The target was an SRPBCC domain-containing protein from bacteria.

Target sequence: MQELFVRADITIKAPAVKVWDALVNPAVTRQYMFGCDVVSDWKIGSPVLWKGVANGKEVTFVKGYLLKLEPEKLLQYTTIDPNSDIEDIPANYLTVTYELKSSGNQTELHVSQGDYSKVAQGQKRYEDTKNGGWDMILSKIKEIVEQN

Starting minibinder: SKEIEEIIKELEKILKELKNKKDPISAEKAKKKISKIEEKLRKIYEEEKDESLRKMIKDSIDLAIFMKMFDGRLLLIHGTEYLIKLLKKLKKKL

This is the structural model for those sequences.
């Protein structure tokens, strides 16, 4: 069966510890995720939530579960929008994977999201996502991390 | 400047339609309207020469692109509100 993943990568002129901080620290995620905080205790199997504000109230916009955590190297968690019309069952969660590779004073950051071939509305969600959204997010992470 | 004010008004209308409790616009229809906003922003970006203003327009375009990834109305409400905020900040600089 063929996989269907959106992938993007970027080189950031900063050490892996700073790039990692941007992925797990809500004070940084607010800046590139348009005011949204990532919230987790970062234990395998625990929730990973993306929280923000709608109509003046705190809302969980994305939820999922932590699958893999290797500080400064690998972050993997599942995702679903609990407020969408997509059924909230394990089969419909997409997996987001961040991989960091240090090279001198630089970090290569790779992201993937999928497998869109296995989820409800997968082809539509893939088409919606493949058009540069992750490239834009990675560019904002680079800007923020390199300015600090 | 006048184009940015018109875009803000369009977004406020989309936001009202997203928030309609009785007959809310669907996520798919809202995303199509946001895509048209993105097109208008790209035209403004291509014509703008000031790098600081170009950066602010690009940030708005980037959010519009990111919103295509959203599956639900609440996330689209959040994105639309944030986009209005970005454009109002841009308008103050014009």

The complexes described here were modeled, and every binding outcome is a prediction drawn from them rather than a measurement.

The first design, D62E/L75P, was disfavored by the calculation relative to the starting binder, which remained the baseline. On binder helix 3, E62 kept the aspartate's salt bridge to target K140 and its contact with M136. On helix 4, P75 still lay against target F61. With the contacts so similar, one plausible cost was the proline, which cannot donate a backbone hydrogen bond, but neither mutation was tested alone.

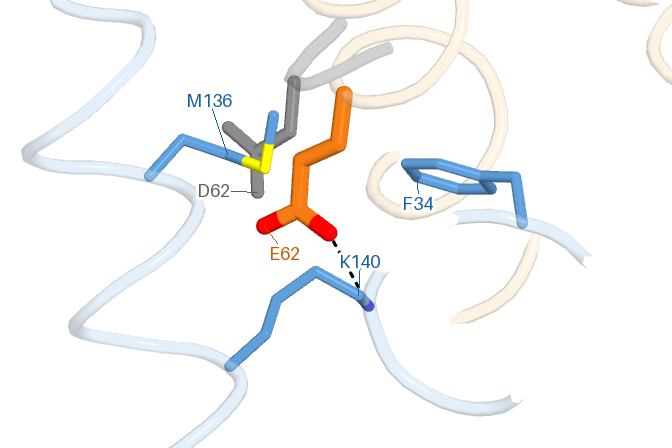
D62E beside target F34, M136 and K140, with the old side chain in gray, the new one in orange and target residues in blue. The close-ups each come from a single predicted structure, whose polar contacts are dashed; the text counts only contacts that most of the models share.

G72L/L74V was also disfavored. In the loop before helix 4, binder G72 had made a backbone hydrogen bond to target D81, which leucine exchanged for packing against target F61 and D81. The smaller V74 still reached target F61 and N83. Losing the hydrogen bond or glycine's flexibility may have hurt, as may valine's weaker preference for helices.

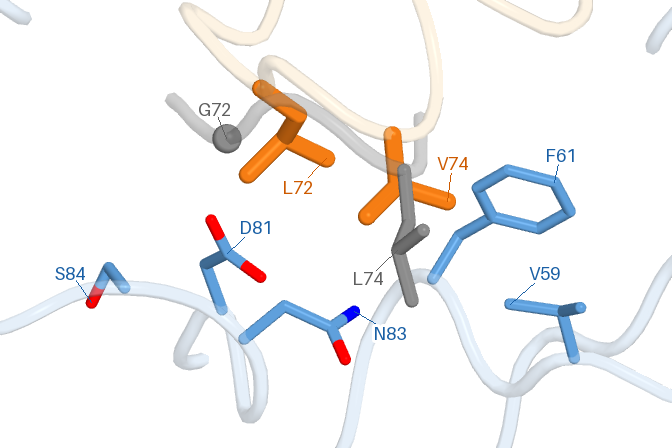
G72L and L74V with target V59, F61, D81 and N83.

The calculation was essentially indifferent to E28K/Y82K, so the baseline stayed. Reversing the charge at binder position 28, on helix 2, removed a salt bridge to target K124 but also ended a close approach to the like-charged D128, and these effects may have offset each other. On helix 4, K82 rested against target F34 as the tyrosine had, presumably through its aliphatic stem.

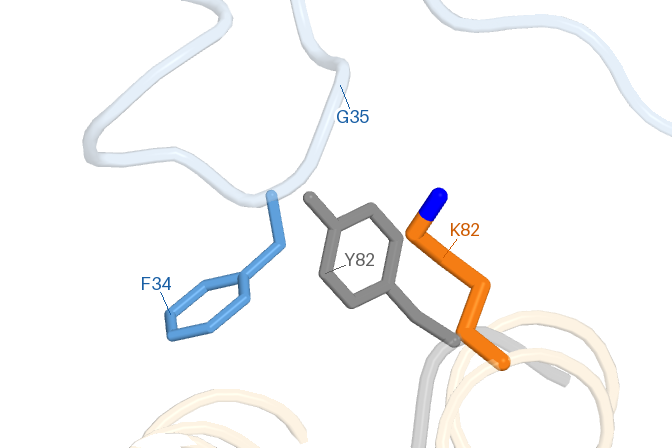
Y82K near target F34 and G35.

Next came F66Y/L74V, which the calculation disfavored. Binder F66, on helix 3, had sat among target M33, F34, M136 and I137, whereas tyrosine kept only M33 and F34. A hydroxyl probably suited this greasy patch poorly. V74 retained the leucine's partners, but it had appeared in another disfavored design and could have shared the blame.

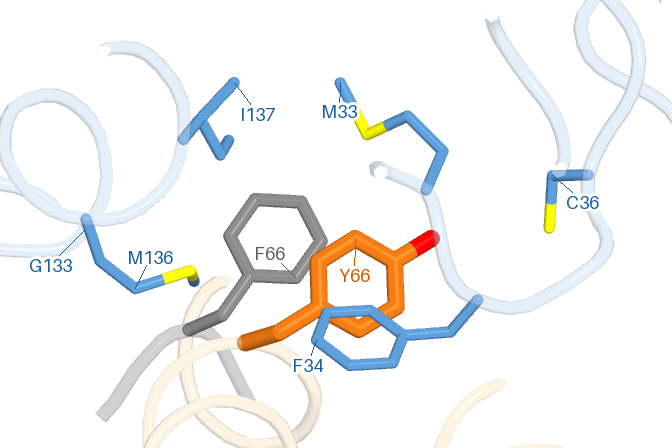
F66Y among target M33, F34, M136 and I137.

I65R/L74P was neither favored nor disfavored and was not kept. Binder I65, on helix 3, had only grazed the target, while arginine hydrogen-bonded to the backbone of target G132 and leaned on M136. P74 preserved the contacts with target F61 and N83. Either the arginine compensated for the proline, or both changes mattered little, since proline is often tolerated near the start of a helix.

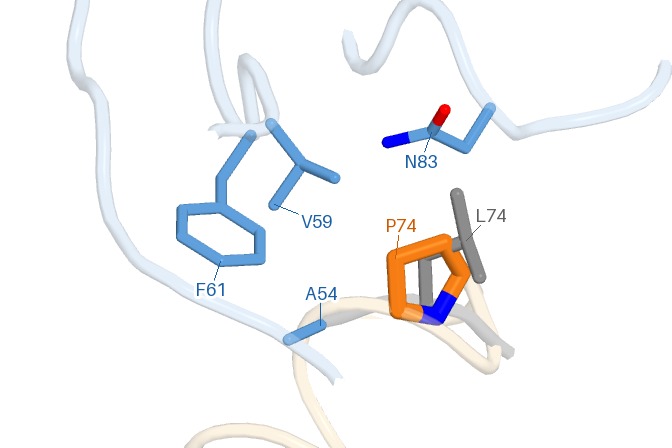
L74P with target A54, V59, F61 and N83.

K2M/L41F was favored by the calculation and became the baseline. Neither position, on binder helices 1 and 2 respectively, had a lasting contact with the target before or after. Elsewhere, binder F70 gained contact with target V62, and binder D62 stopped packing against target K140 while keeping the salt bridge. These shifts did not clearly explain the gain, which may have come from within the binder's own fold.

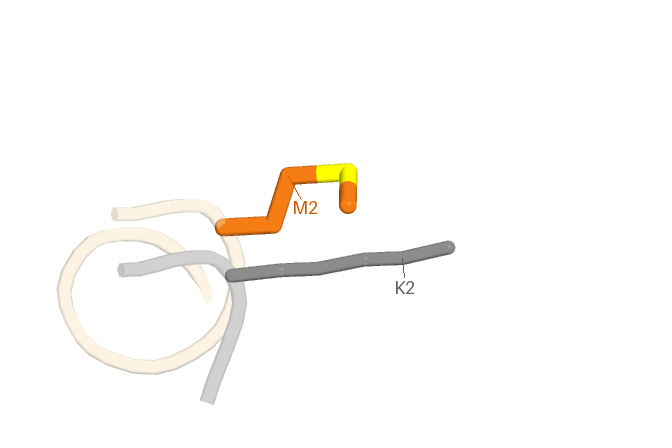
K2M, with no target residue close enough to be drawn.

Against this new baseline, L63M/Y82E was disfavored. On helix 3, M63 touched target F34 just as leucine had, but E82 lost the tyrosine's contact with that ring. Lysine at position 82 had preserved the contact in a design that broke even, which suggested that covering target F34 mattered more than aromaticity. Glutamate has less hydrocarbon to offer, though the methionine could also have contributed.

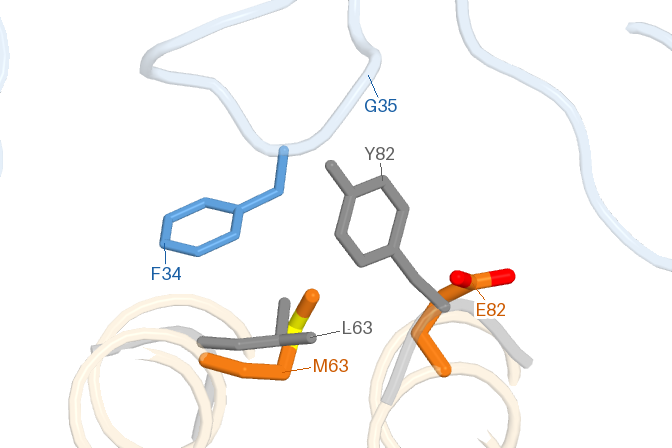
L63M and Y82E beside target F34 and G35.

With D59W/F66V, the design was strongly disfavored. Binder D59, on helix 3, had formed a salt bridge with target K140, and tryptophan merely brushed K140 and Q31 of the target. V66 contacted target F34, M136 and I137 but gave up M33, which the phenylalanine had reached. Removing a charge pair and a broad aromatic surface together could account for the size of the drop.

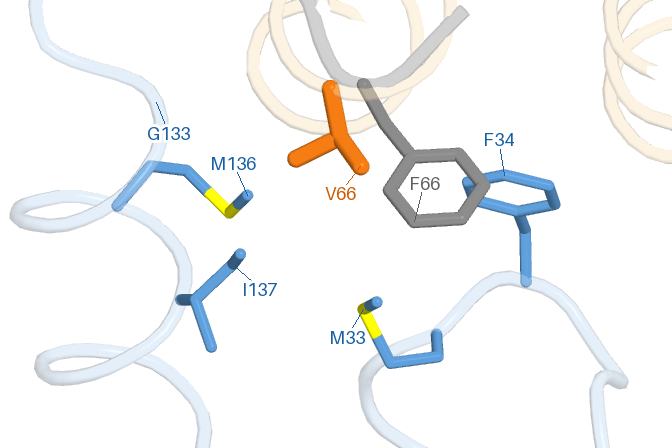
F66V with target M33, F34, M136 and I137.

K31R/H78F came out disfavored. Binder H78, on helix 4, had hydrogen-bonded to the backbone of target F34 and V53 while nestling against C36 and F61. Phenylalanine made wider nonpolar contact but could form neither bond, probably leaving backbone groups without a partner. On helix 2, R31 also lost the lysine's salt bridge to target D128, so both mutations removed polar interactions.

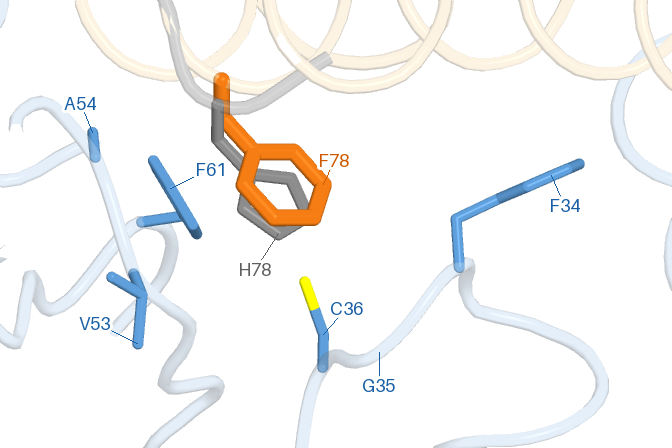
H78F among target F34, C36, V53, A54 and F61.

D62N/H78M was likewise disfavored by the calculation. Methionine fitted against target F34, C36 and F61, again without the histidine's hydrogen bonds. Binder N62 stayed beside target M136 but, being neutral, lost the salt bridge to K140. Filling roughly the same space was apparently not enough for this pair of positions.

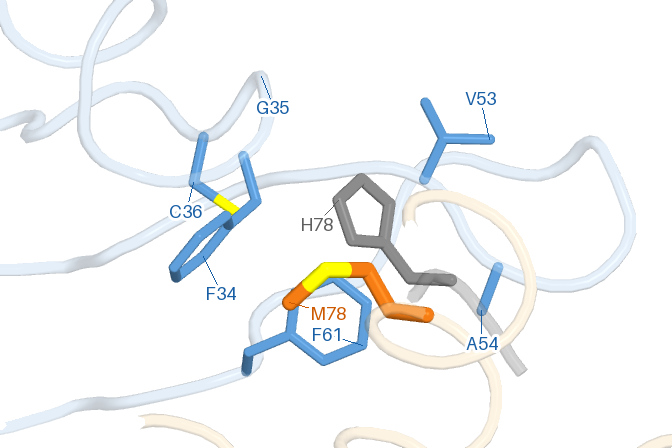
H78M with target F34, C36, V53 and F61.

For D62E/E81K, the calculation again favored the baseline. Binder E62 kept its interactions with target M136 and K140, and position 81, on helix 4, stayed at the fringe of the interface. The clearest loss was on helix 1, where binder K19 let go of target N55, perhaps because another lysine now lay nearby. D62E had now featured in two disfavored designs, so its extra length may also have carried a cost.

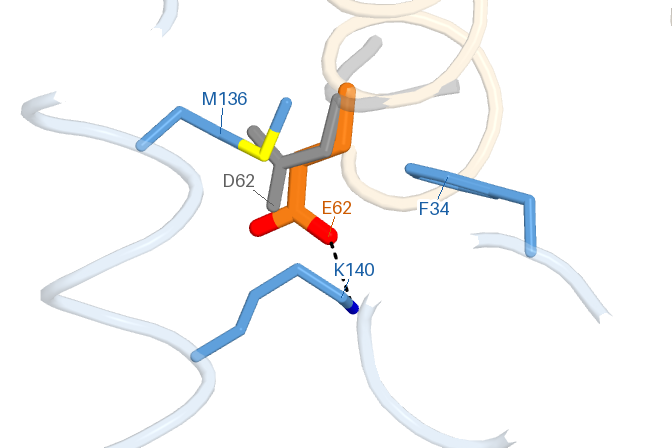
D62E next to target F34, M136 and K140.

F66I/E81Q was heavily disfavored. Like valine before it, I66 touched target F34, M136 and I137 but missed M33. Binder Q81 had no persistent partner, binder K19 lost target N55, and binder L74 lost target F61. Both designs with a beta-branched residue at position 66 had fallen sharply, pointing toward a need for the phenylalanine ring, although each carried a second mutation.

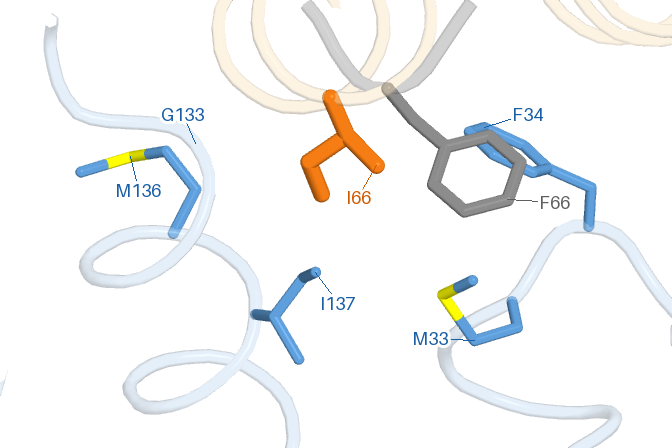
F66I among target M33, F34, M136 and I137.

Another pairing, I65E/H78Y, was disfavored by a wide margin. Tyrosine kept the hydrogen bond to the backbone of target F34 and the contact with F61, but lost the bond to V53 and the contact with C36. Binder I65 had rested on target M136 in this baseline, and glutamate hardly reached it. The larger ring probably fitted the histidine's site poorly, while a carboxylate was an unlikely match for methionine.

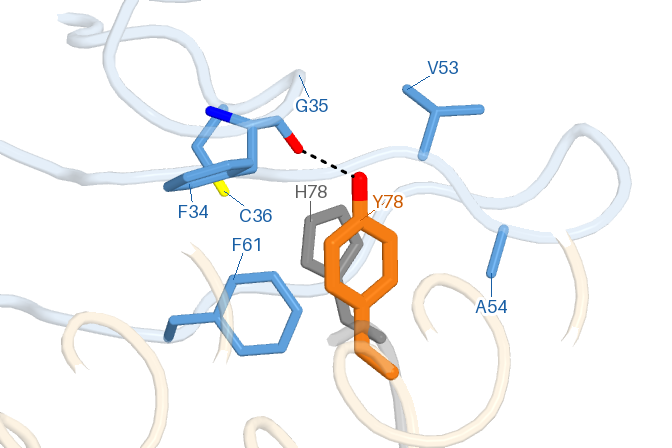
H78Y with target F34, C36, V53 and F61.

K55L/D62N was disfavored as well. Both mutations removed salt bridges from helix 3, one between binder K55 and target E143 and the other between binder D62 and target K140. L55 found no replacement partner, N62 kept only target M136, and binder K19 lost its hold on target N55. Together with the earlier D62N design, this was consistent with a preference for negative charge near target K140.

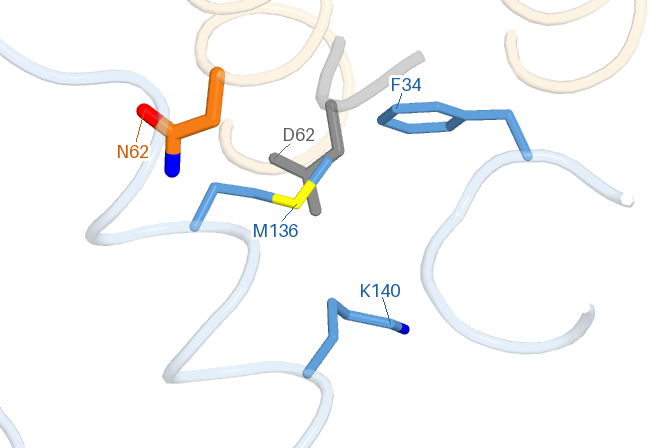
D62N beside target F34, M136 and K140.

K19Q/E28D was favored by the calculation and joined K2M/L41F in the baseline. Binder Q19 kept the hydrogen bond to target N55, now amide to amide, without the lysine's packing. Binder E28 had only leaned against target K124 in the preceding baseline, whereas the shorter D28 formed a salt bridge with it. That charge pair was a plausible source of the gain, though its effect could not be separated from the glutamine's.

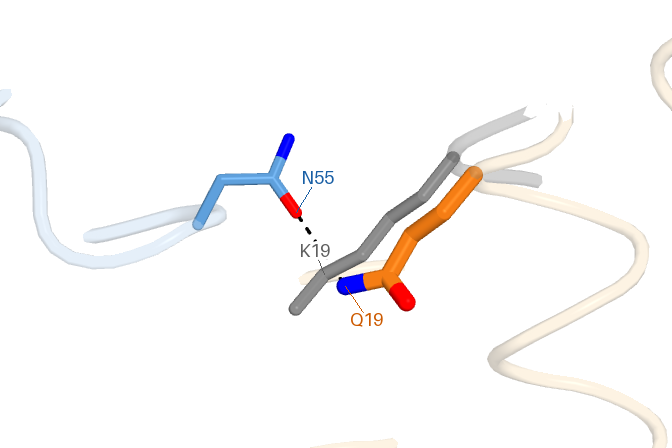
K19Q next to target N55.

D59V/M69L was strongly disfavored. Valine abolished the salt bridge from binder position 59 to target K140 and only skimmed target F34. At the end of helix 3, L69 kept the methionine's contacts with target G133 and I137 and added T129. Both designs that removed D59 had dropped steeply, making the lost acid the likelier cause, though leucine's branched shape was not ruled out.

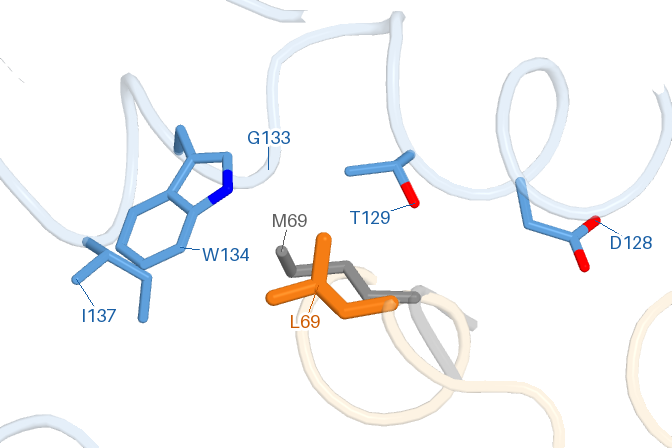
M69L with target T129, G133, W134 and I137.

A30F/F70N was favored and was carried forward. Binder position 30, on helix 2, made no sustained target contact as either residue, and N70, in the loop after helix 3, gave up the phenylalanine's contact with target V62. Next door, binder D71 switched its salt bridge from target R125 to K124 and no longer sat close to the like-charged target D81, while binder G72 lost its hydrogen bond to that aspartate. A better-settled loop or improved internal packing might have helped, but the contacts did not decide the matter.

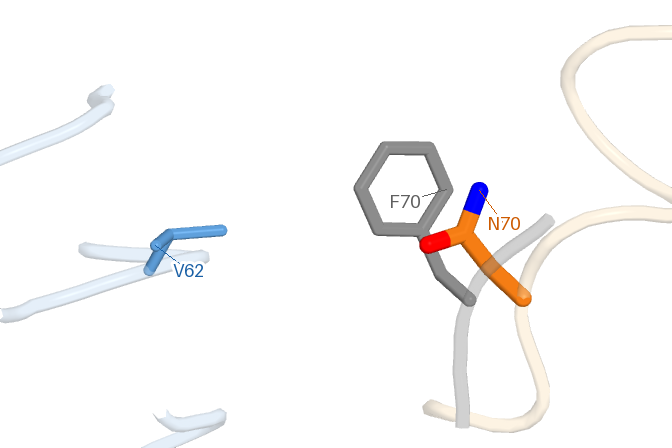
F70N near target V62.

The best design overall carried K2M/K19Q/E28D/A30F/L41F/F70N. The calculation strongly favored it over the start, and its interface was predicted with confidence.

Final sequence: SMEIEEIIKELEKILKELQNKKDPISADKFKKKISKIEEKFRKIYEEEKDESLRKMIKDSIDLAIFMKMNDGRLLLIHGTEYLIKLLKKLKKKL

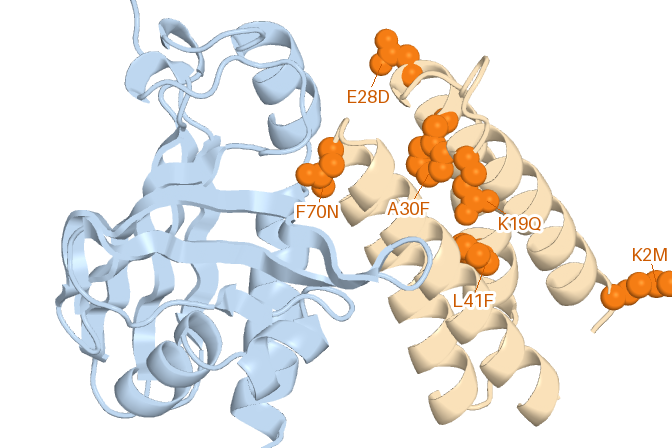
The whole final complex, with the target in pale blue, the binder in pale orange and side chains that differ from the start as orange spheres.

Because mutations always came in pairs, the lessons for single positions are inferences. The predictions favored a binder whose helices 3 and 4 kept their original nonpolar face. That meant phenylalanine at 66 against target M33 and F34, with binder L63 and a long or aromatic side chain at 82 also covering F34. Binder I65 and M69 met target M136 and I137 respectively, and binder L74 and L75 met target F61. Within this face, histidine was preferred at 78, where it combined packing with hydrogen bonds to the backbone of target F34 and V53.

Around that core, the predictions favored aspartates at binder 59 and 62 facing target K140. The best design also paired binder D28 and D71 with target K124, binder K31 with target D128, and binder Q19 with target N55. The gains came from mutations at the rim or away from the interface. The changes to avoid, as far as the predictions went, were removing the acids facing target K140, replacing binder F66 with tyrosine or a beta-branched residue, and trading binder H78 for a side chain that could not reproduce its hydrogen bonds.